The binder covered a surface of the target, a MarR family transcriptional regulator from Actinomycetota, made up of two main patches. One was a helix near the C-terminus, where leucines and alanines lay among charged residues. The other was a polar loop and the end of the helix leading into it. The binder was a nanobody (VHH) of 115 residues, numbered here sequentially rather than by an antibody scheme. Nothing here was measured: all structures and outcomes were computed.

Target sequence: MDAEPTQGPMVLLTRLSRQVYRLTTEARLGMRMKHFVLLNHVRDHPVTQKALTDALCMDANNLVLLLNEVEGLGYVERRRDPADRRRHVVEITAAGRRALRRGERGMESVEDDVLGALDAEQRSELTLLLARALADDAA

Starting nanobody: QVQLVESGGGLVQAGGSLRLSCAASGFTFTNRVMAWYRQAPGKEREWVAAIITSTGSTKYADSVKGRFTISRDNAKNTVYLQMNSLKPEDTAVYYCYVLLEESYWGQGTQVTVSA

The predicted pose of the binder on its target:
Amino acid sequence: MDAEPTQGPMVLLTRLSRQVYRLTTEARLGMRMKHFVLLNHVRDHPVTQKALTDALCMDANNLVLLLNEVEGLGYVERRRDPADRRRHVVEITAAGRRALRRGERGMESVEDDVLGALDAEQRSELTLLLARALADDAA
Amino acid sequence: QVQLVESGGGLVQAGGSLRLSCAASGFTFTNRVMAWYRQAPGKEREWVAAIITSTGSTKYADSVKGRFTISRDNAKNTVYLQMNSLKPEDTAVYYCYVLLEESYWGQGTQVTVSA
């Protein structure tokens, strides 16, 4: 039976996200996907553990386990927040930045697999539309 | 610390021009989506234009197409909005925006276009 999908953008985004997740193997990424996602959140500046629980939608205990893994790999360090010594910030290391760049190159090949039907101009248009949808101007 | 600092706003007569600048710091500037938004009093914030900093690809709201030009200078970590043929309807606070893993906004710069 050939189902005619109701192709609103939410269904399509969900299907594309599944394809990205399925094709982004540890071998292609050089790390687990959850490590890659965490490194992206800390790549530009240190981030508190509390902010990471919110950004990654996970509880504090699961975040501590994830941080133990990436710190053990040498990709991040936990340091006391200089502005508030009662809490810690997560800072990416030089090794973490190198690993993140390797993972980004792996993501480019995944993009070609998932979006192969779109040319460069169409991918740019998609990027600009998705970025507009993600803007948090109501906050 | 991520910072977006807008400048170049001011008072201008209809038909005039202004160039806004957004100096960015605290993140890797290349390979980002950056944008300008605006908000007039009592109105919702309105998307104006966006650019992909690595490729220079742009997109514009219909209300500004042909009059406004977004650009970037990757050596200066700066995004610009050249606003020509300004109308009173363009009066608003203009905000610089960048999409990282989260959204970041500048403090805004006031543009006032008098009749």

At the start, binder Val33, Ile52, Tyr97 and Leu99 lay along the C-terminal helix, between them covering target Ser124, Thr127, Leu128, Ala131, Leu134 and Ala135. At the polar patch, CDR1 met target Asp44, while CDR3 reached target Asn40, His41 and His45. Each round made substitutions in the incumbent, the best binder so far.

## Round 1: position 29

The CDR1 substitution p.Phe29Ser was expected to leave affinity about the same. Neither side chain made a lasting contact with the target. Neighbouring binder Thr28 lost its backbone hydrogen bond to target Asp44 at no evident cost, and the starting design remained the incumbent.

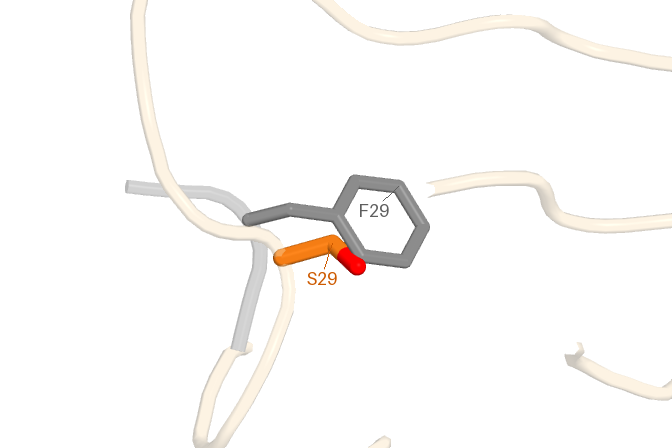
Close-up of p.Phe29Ser, with the old side chain gray and the new one orange; target residues, blue in the close-ups, were too distant to be drawn here. Dashes in these pictures mark polar contacts in a single prediction; only those that persist from model to model count as bonds in the text.

## Round 2: position 26

With p.Gly26Leu, also in CDR1, expected affinity hardly moved, and glycine was kept. Glycine had grazed target Asp44 and His45, and leucine grazed only Asp44, so the added side chain apparently found little to bury itself against.

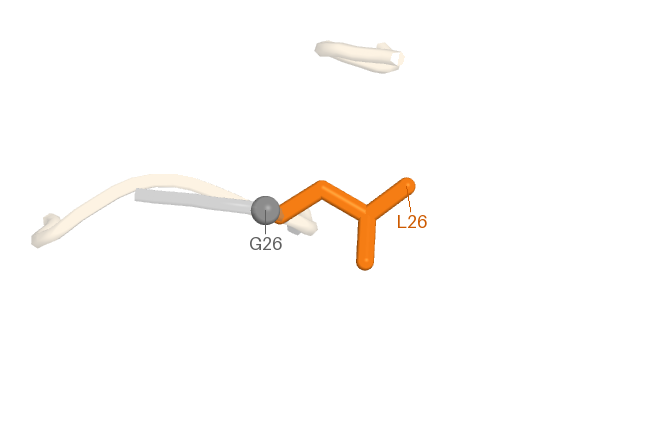
Close-up of p.Gly26Leu, with no target residue near enough to draw.

## Round 3: positions 27, 57 and 100

Together, p.Phe27His, p.Ser57Tyr and p.Leu100Arg were expected to make little difference to affinity, and none was retained. In CDR2, Ser57 had hydrogen-bonded to target Ser124, whereas tyrosine lay across target Glu121, Ser124 and Leu128 and hydrogen-bonded to Glu125. Binder positions 27 and 100 met target Asp44 much as before, but that aspartate lost its hydrogen bond to binder Thr28 and its salt bridge to binder Arg32. Gains on the helix may have offset losses at the loop.

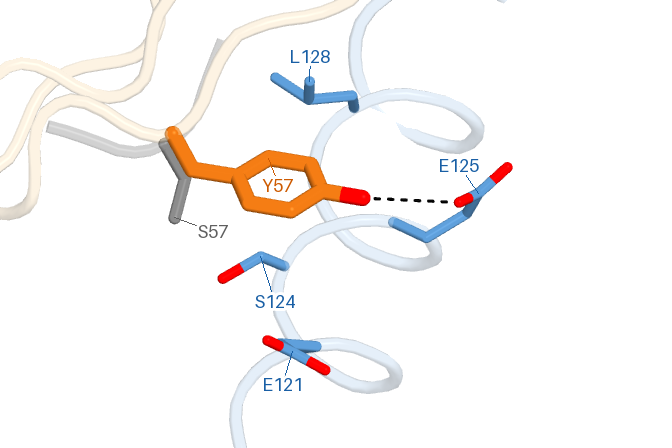
The p.Ser57Tyr substitution with target Glu121, Ser124, Glu125 and Leu128.

## Round 4: position 33

In CDR1, p.Val33Leu was expected to reduce affinity greatly, so valine stayed. Valine had rested on target Leu128 and Ala131. Leucine reached Thr127 as well, but binder Ser57 lost its hydrogen bond to target Ser124. The longer side chain may have crowded a space that valine already filled.

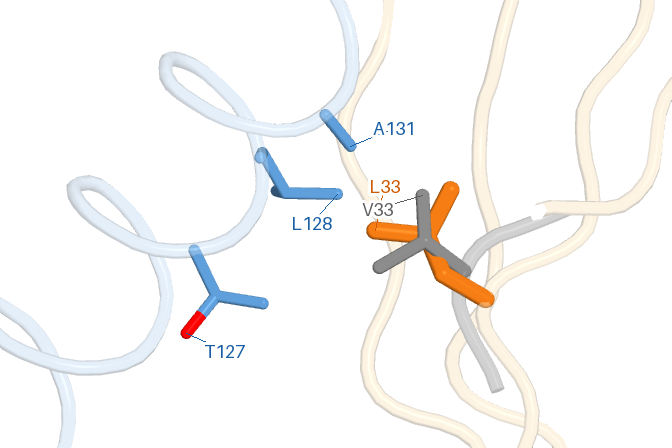
The p.Val33Leu substitution with target Thr127, Leu128 and Ala131.

## Round 5: positions 29, 57 and 101

The combination of p.Phe29Ser, p.Ser57Tyr and p.Glu101Phe was expected to enhance affinity, and all three passed into the new incumbent. Binder Tyr57 again traded serine's hydrogen bond for broad packing from target Glu121 to Leu128 and a hydrogen bond to Glu125. In CDR3, Phe101 lay against target Asn40 and His41 as glutamate had, perhaps more favorably because no charge had to shed water. Binder Ser29 had no stable partner, while binder Ala50 settled against target Leu128 and binder Leu100 against target Asp44. Only p.Glu101Phe was untried before, but it was never tested alone, so the credit belonged to the set.

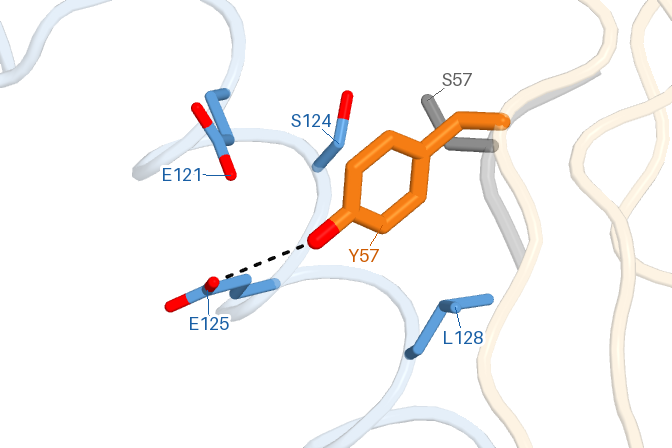
The p.Ser57Tyr substitution beside target Glu121, Ser124, Glu125 and Leu128.

## Round 6: position 100

On its own, p.Leu100Ser in CDR3 was expected to enhance affinity, and it was carried forward. Leucine had simply leaned on target Asp44, whereas serine hydrogen-bonded to both Arg43 and Asp44. A small hydroxyl group probably suited this charged loop better than a hydrocarbon did.

CDR1 adjusted too. Binder Thr28 gained hydrogen bonds to the same target residues, and binder Arg32 left both its salt bridge with target Asp44 and the like charge of target Arg43. In the resulting incumbent, binder Arg32 paired with target Glu111, binder Ser29 hydrogen-bonded to target Arg43 and Glu104, and binder Thr28 also reached target Arg97 and Arg101.

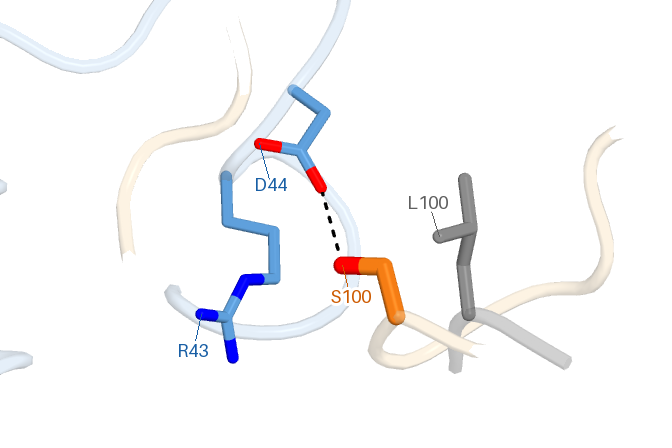
The p.Leu100Ser substitution with target Arg43 and Asp44.

## Round 7: positions 50, 100 and 103

Introducing p.Ala50Leu, p.Ser100Gln and p.Ser103Asp was expected to reduce affinity sharply, and the incumbent stood. Binder Gln100 only brushed target Arg43, forfeiting serine's hydrogen bonds. In CDR2, Leu50 extended beyond target Leu128 to Arg132, while binder position 103 stayed marginal. The lost loop bonds were a plausible cause, though no substitution was isolated.

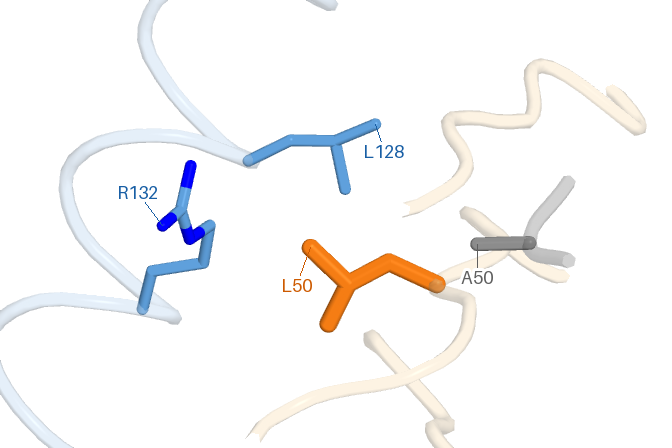
The p.Ala50Leu substitution with target Leu128 and Arg132.

## Round 8: positions 27, 33 and 97

For p.Phe27Asn, p.Val33Trp and p.Tyr97Met, a large reduction in affinity was expected, and the set was dropped. Binder Asn27 sat more firmly on target Asp44, but binder Met97 lost most of tyrosine's contact with target Ala135. Binder Trp33 spread onto target Thr127 as leucine had, again suggesting crowding, although its share of the loss was unknown.

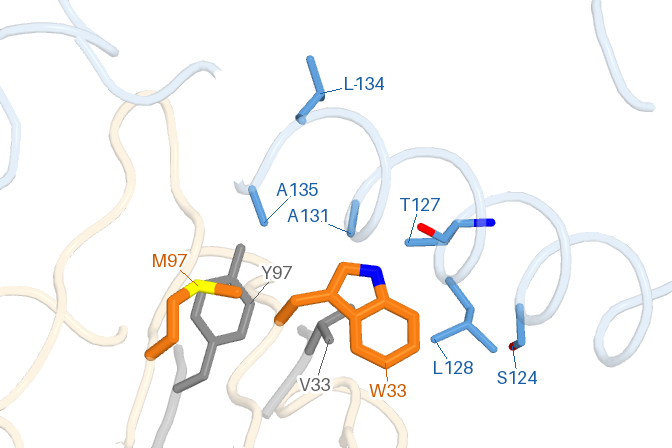
The p.Val33Trp and p.Tyr97Met substitutions with target Ser124, Thr127, Leu128, Ala131, Leu134 and Ala135.

## Round 9: position 99

The CDR3 substitution p.Leu99Pro was expected to reduce affinity severely and was discarded. Leucine had covered target Ala131 and Leu134, but proline reached only Ala131. Lost hydrophobic contact and a constrained backbone may both have mattered, and new hydrogen bonds from binder Tyr97 to the target backbone did not compensate.

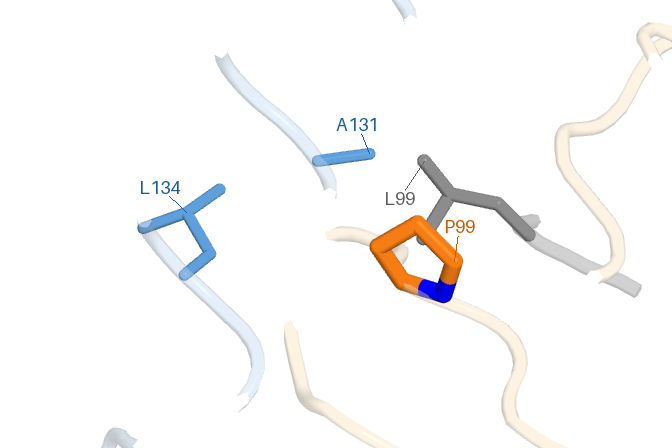
The p.Leu99Pro substitution with target Ala131 and Leu134.

## Round 10: positions 27, 28 and 104

With p.Phe27Arg, p.Thr28Lys and p.Tyr104Ala, expected affinity fell steeply, leaving the incumbent in place. The binder shifted on the target. Its Lys28 kept none of threonine's contacts with target Arg43, Asp44, Arg97 and Arg101, and its Ala104 no longer reached target His45. Binder Arg27 lay against target Arg97, so charge repulsion may have compounded these losses.

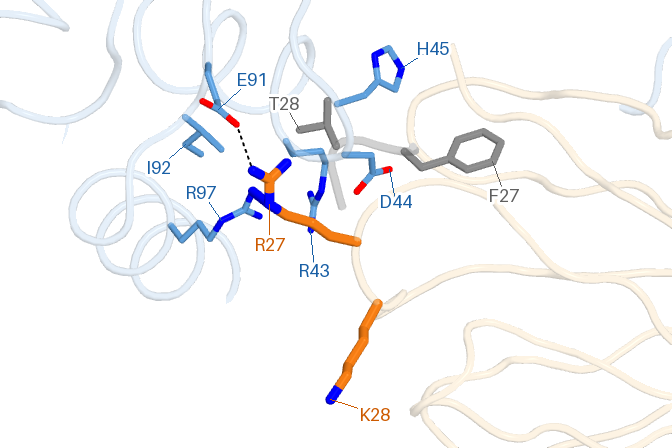
The p.Thr28Lys and p.Phe27Arg substitutions, with the old binder laid onto the new pose, beside target Arg43, Asp44, His45, Glu91, Ile92 and Arg97.

## Round 11: position 99

Exchanging isomers through p.Leu99Ile was expected to reduce affinity greatly, and leucine stayed. Isoleucine still met target Ala131 and Leu134, so the local contacts did not explain the result. Farther away, CDR1 lost hydrogen bonds to target Arg43, Arg101 and Glu104, hinting that branching nearer the backbone altered how the binder sat.

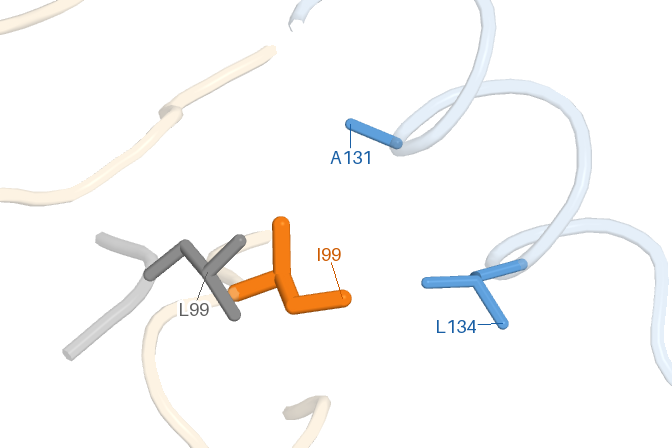
The p.Leu99Ile substitution with target Ala131 and Leu134.

## Round 12: position 99

The substitution p.Leu99Trp brought a large expected reduction in affinity and was not kept. Tryptophan also contacted target Ala131 and Leu134, but binder Thr28 lost its hold on target Arg97 and Arg101. Proline, isoleucine and tryptophan all disturbed CDR1 contacts, suggesting that leucine's shape helped the binder engage both patches at once.

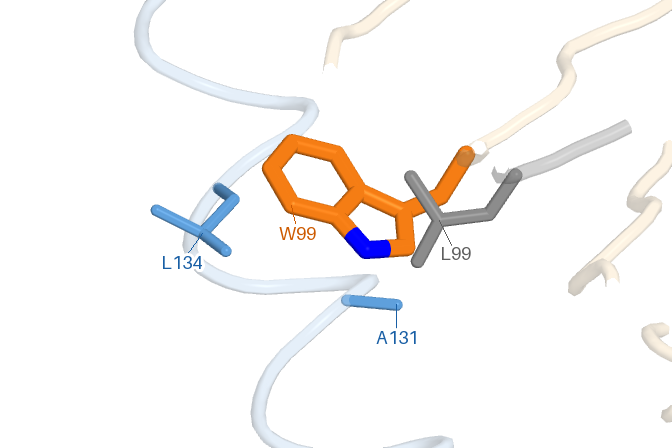
The p.Leu99Trp substitution with target Ala131 and Leu134.

## Round 13: positions 33, 97 and 104

Combining p.Val33Leu, p.Tyr97Phe and p.Tyr104Lys was expected to reduce affinity strongly, so the incumbent held. Binder Leu33 and Phe97 kept their predecessors' partners on the helix, whereas binder Lys104 lost the ring's contact with target His45. Leucine at position 33 had been costly alone and probably contributed again.

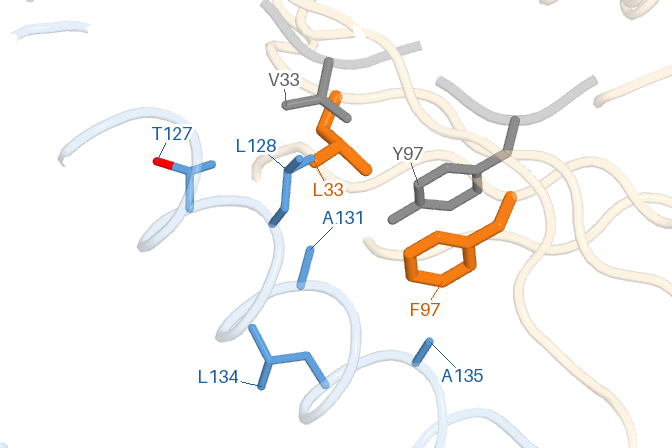
The p.Val33Leu and p.Tyr97Phe substitutions with target Thr127, Leu128, Ala131, Leu134 and Ala135.

## Round 14: positions 57, 97 and 103

The set p.Tyr57Trp, p.Tyr97Trp and p.Ser103Arg was expected to reduce affinity and was passed over. Binder Trp57 still covered the helix but lacked tyrosine's hydrogen bond to target Glu125. Binder Trp97 added contact with target Ala131, and binder Arg103 formed a salt bridge with target Asp137. Meanwhile, CDR1 lost its links to target Glu104 and Glu111, and the losses apparently outweighed the additions.

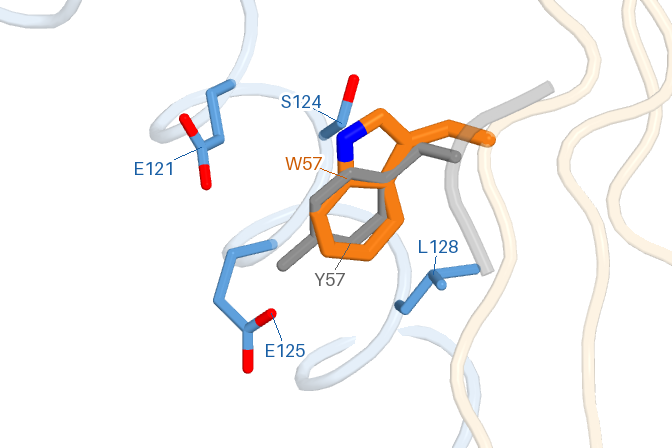
The p.Tyr57Trp substitution with target Glu121, Ser124, Glu125 and Leu128.

## Round 15: position 50

In CDR2, p.Ala50Glu was expected to reduce affinity, and alanine remained. Glutamate kept the contact with target Leu128 and added a salt bridge to Arg132, while binder Phe101 lost touch with target Arg43. Placing a carboxylate against a leucine may have cost more than the ion pair returned.

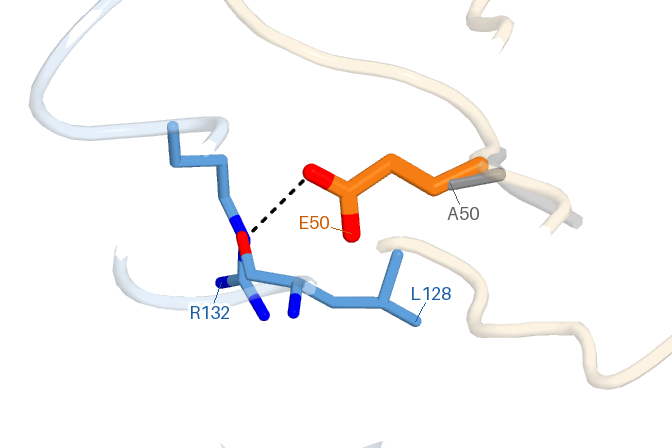
The p.Ala50Glu substitution with target Leu128 and Arg132.

## Round 16: position 27

After p.Phe27Leu in CDR1, expected affinity was lower, and the incumbent was unchanged. Both side chains merely skimmed target Asp44, so direct contact offered no explanation. The loss of CDR1 bonds to target Arg101, Glu104 and Glu111 suggested that phenylalanine supported the shape of this binder loop.

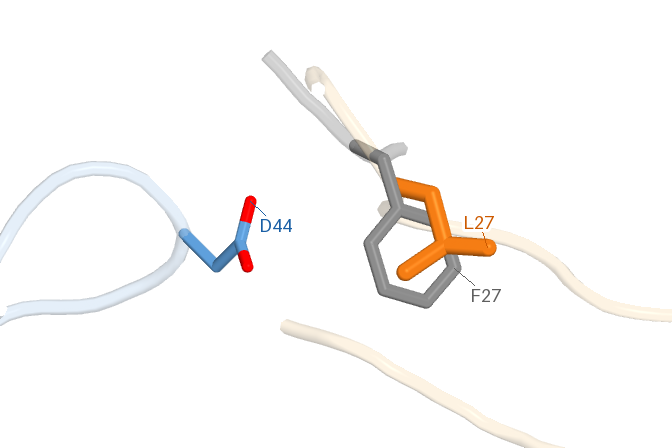
The p.Phe27Leu substitution with target Asp44.

## The resulting design

The best design came from round 6 and carried p.Phe29Ser, p.Ser57Tyr, p.Leu100Ser and p.Glu101Phe. Together these were expected to enhance affinity greatly over the start, and the interface was predicted with confidence.

Final nanobody: QVQLVESGGGLVQAGGSLRLSCAASGFTSTNRVMAWYRQAPGKEREWVAAIITSTGYTKYADSVKGRFTISRDNAKNTVYLQMNSLKPEDTAVYYCYVLSFESYWGQGTQVTVSA

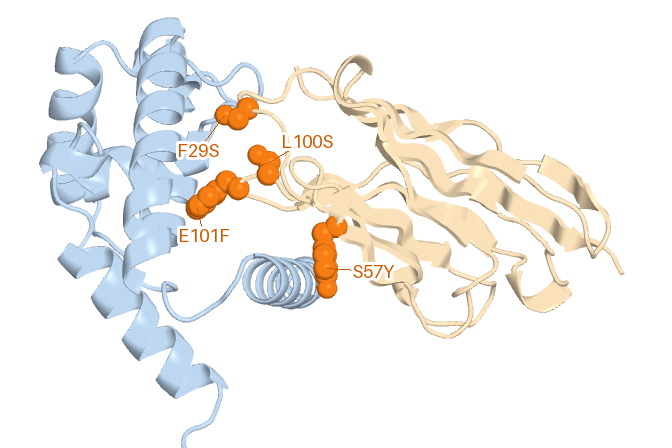
The whole final complex, with the target pale blue, the binder pale orange and the side chains that differ from the start as orange spheres.

Along the target's C-terminal helix, the predictions favored closely fitted nonpolar side chains: binder Val33, Ala50 and Leu99 over target Leu128, Ala131 and Leu134. Tyrosines flanked them, with binder Tyr57 combining packing with a hydrogen bond to target Glu125, and binder Tyr97 resting on target Ala135. Binder Trp47 and Ile52 also contacted this helix but were never varied.

Around the target's Arg43 and Asp44, the predictions favored small hydroxyl side chains, namely binder Thr28, Ser29 and Ser100, with the clearest evidence for Ser100. The preferred binder also had aromatic residues nearby: Phe27 within CDR1, Phe101 against target Asn40 and His41, and Tyr104 against target His45. Support for binder positions 28, 57, 97, 101 and 104 came only from combined substitutions.

The predictions argued against enlarging binder Val33, replacing Leu99 even with its isomer, putting glutamate at position 50, or bringing positive charge in CDR1 toward the target's arginines. They favored designs that kept both patches engaged over those that added a contact at one while loosening the other.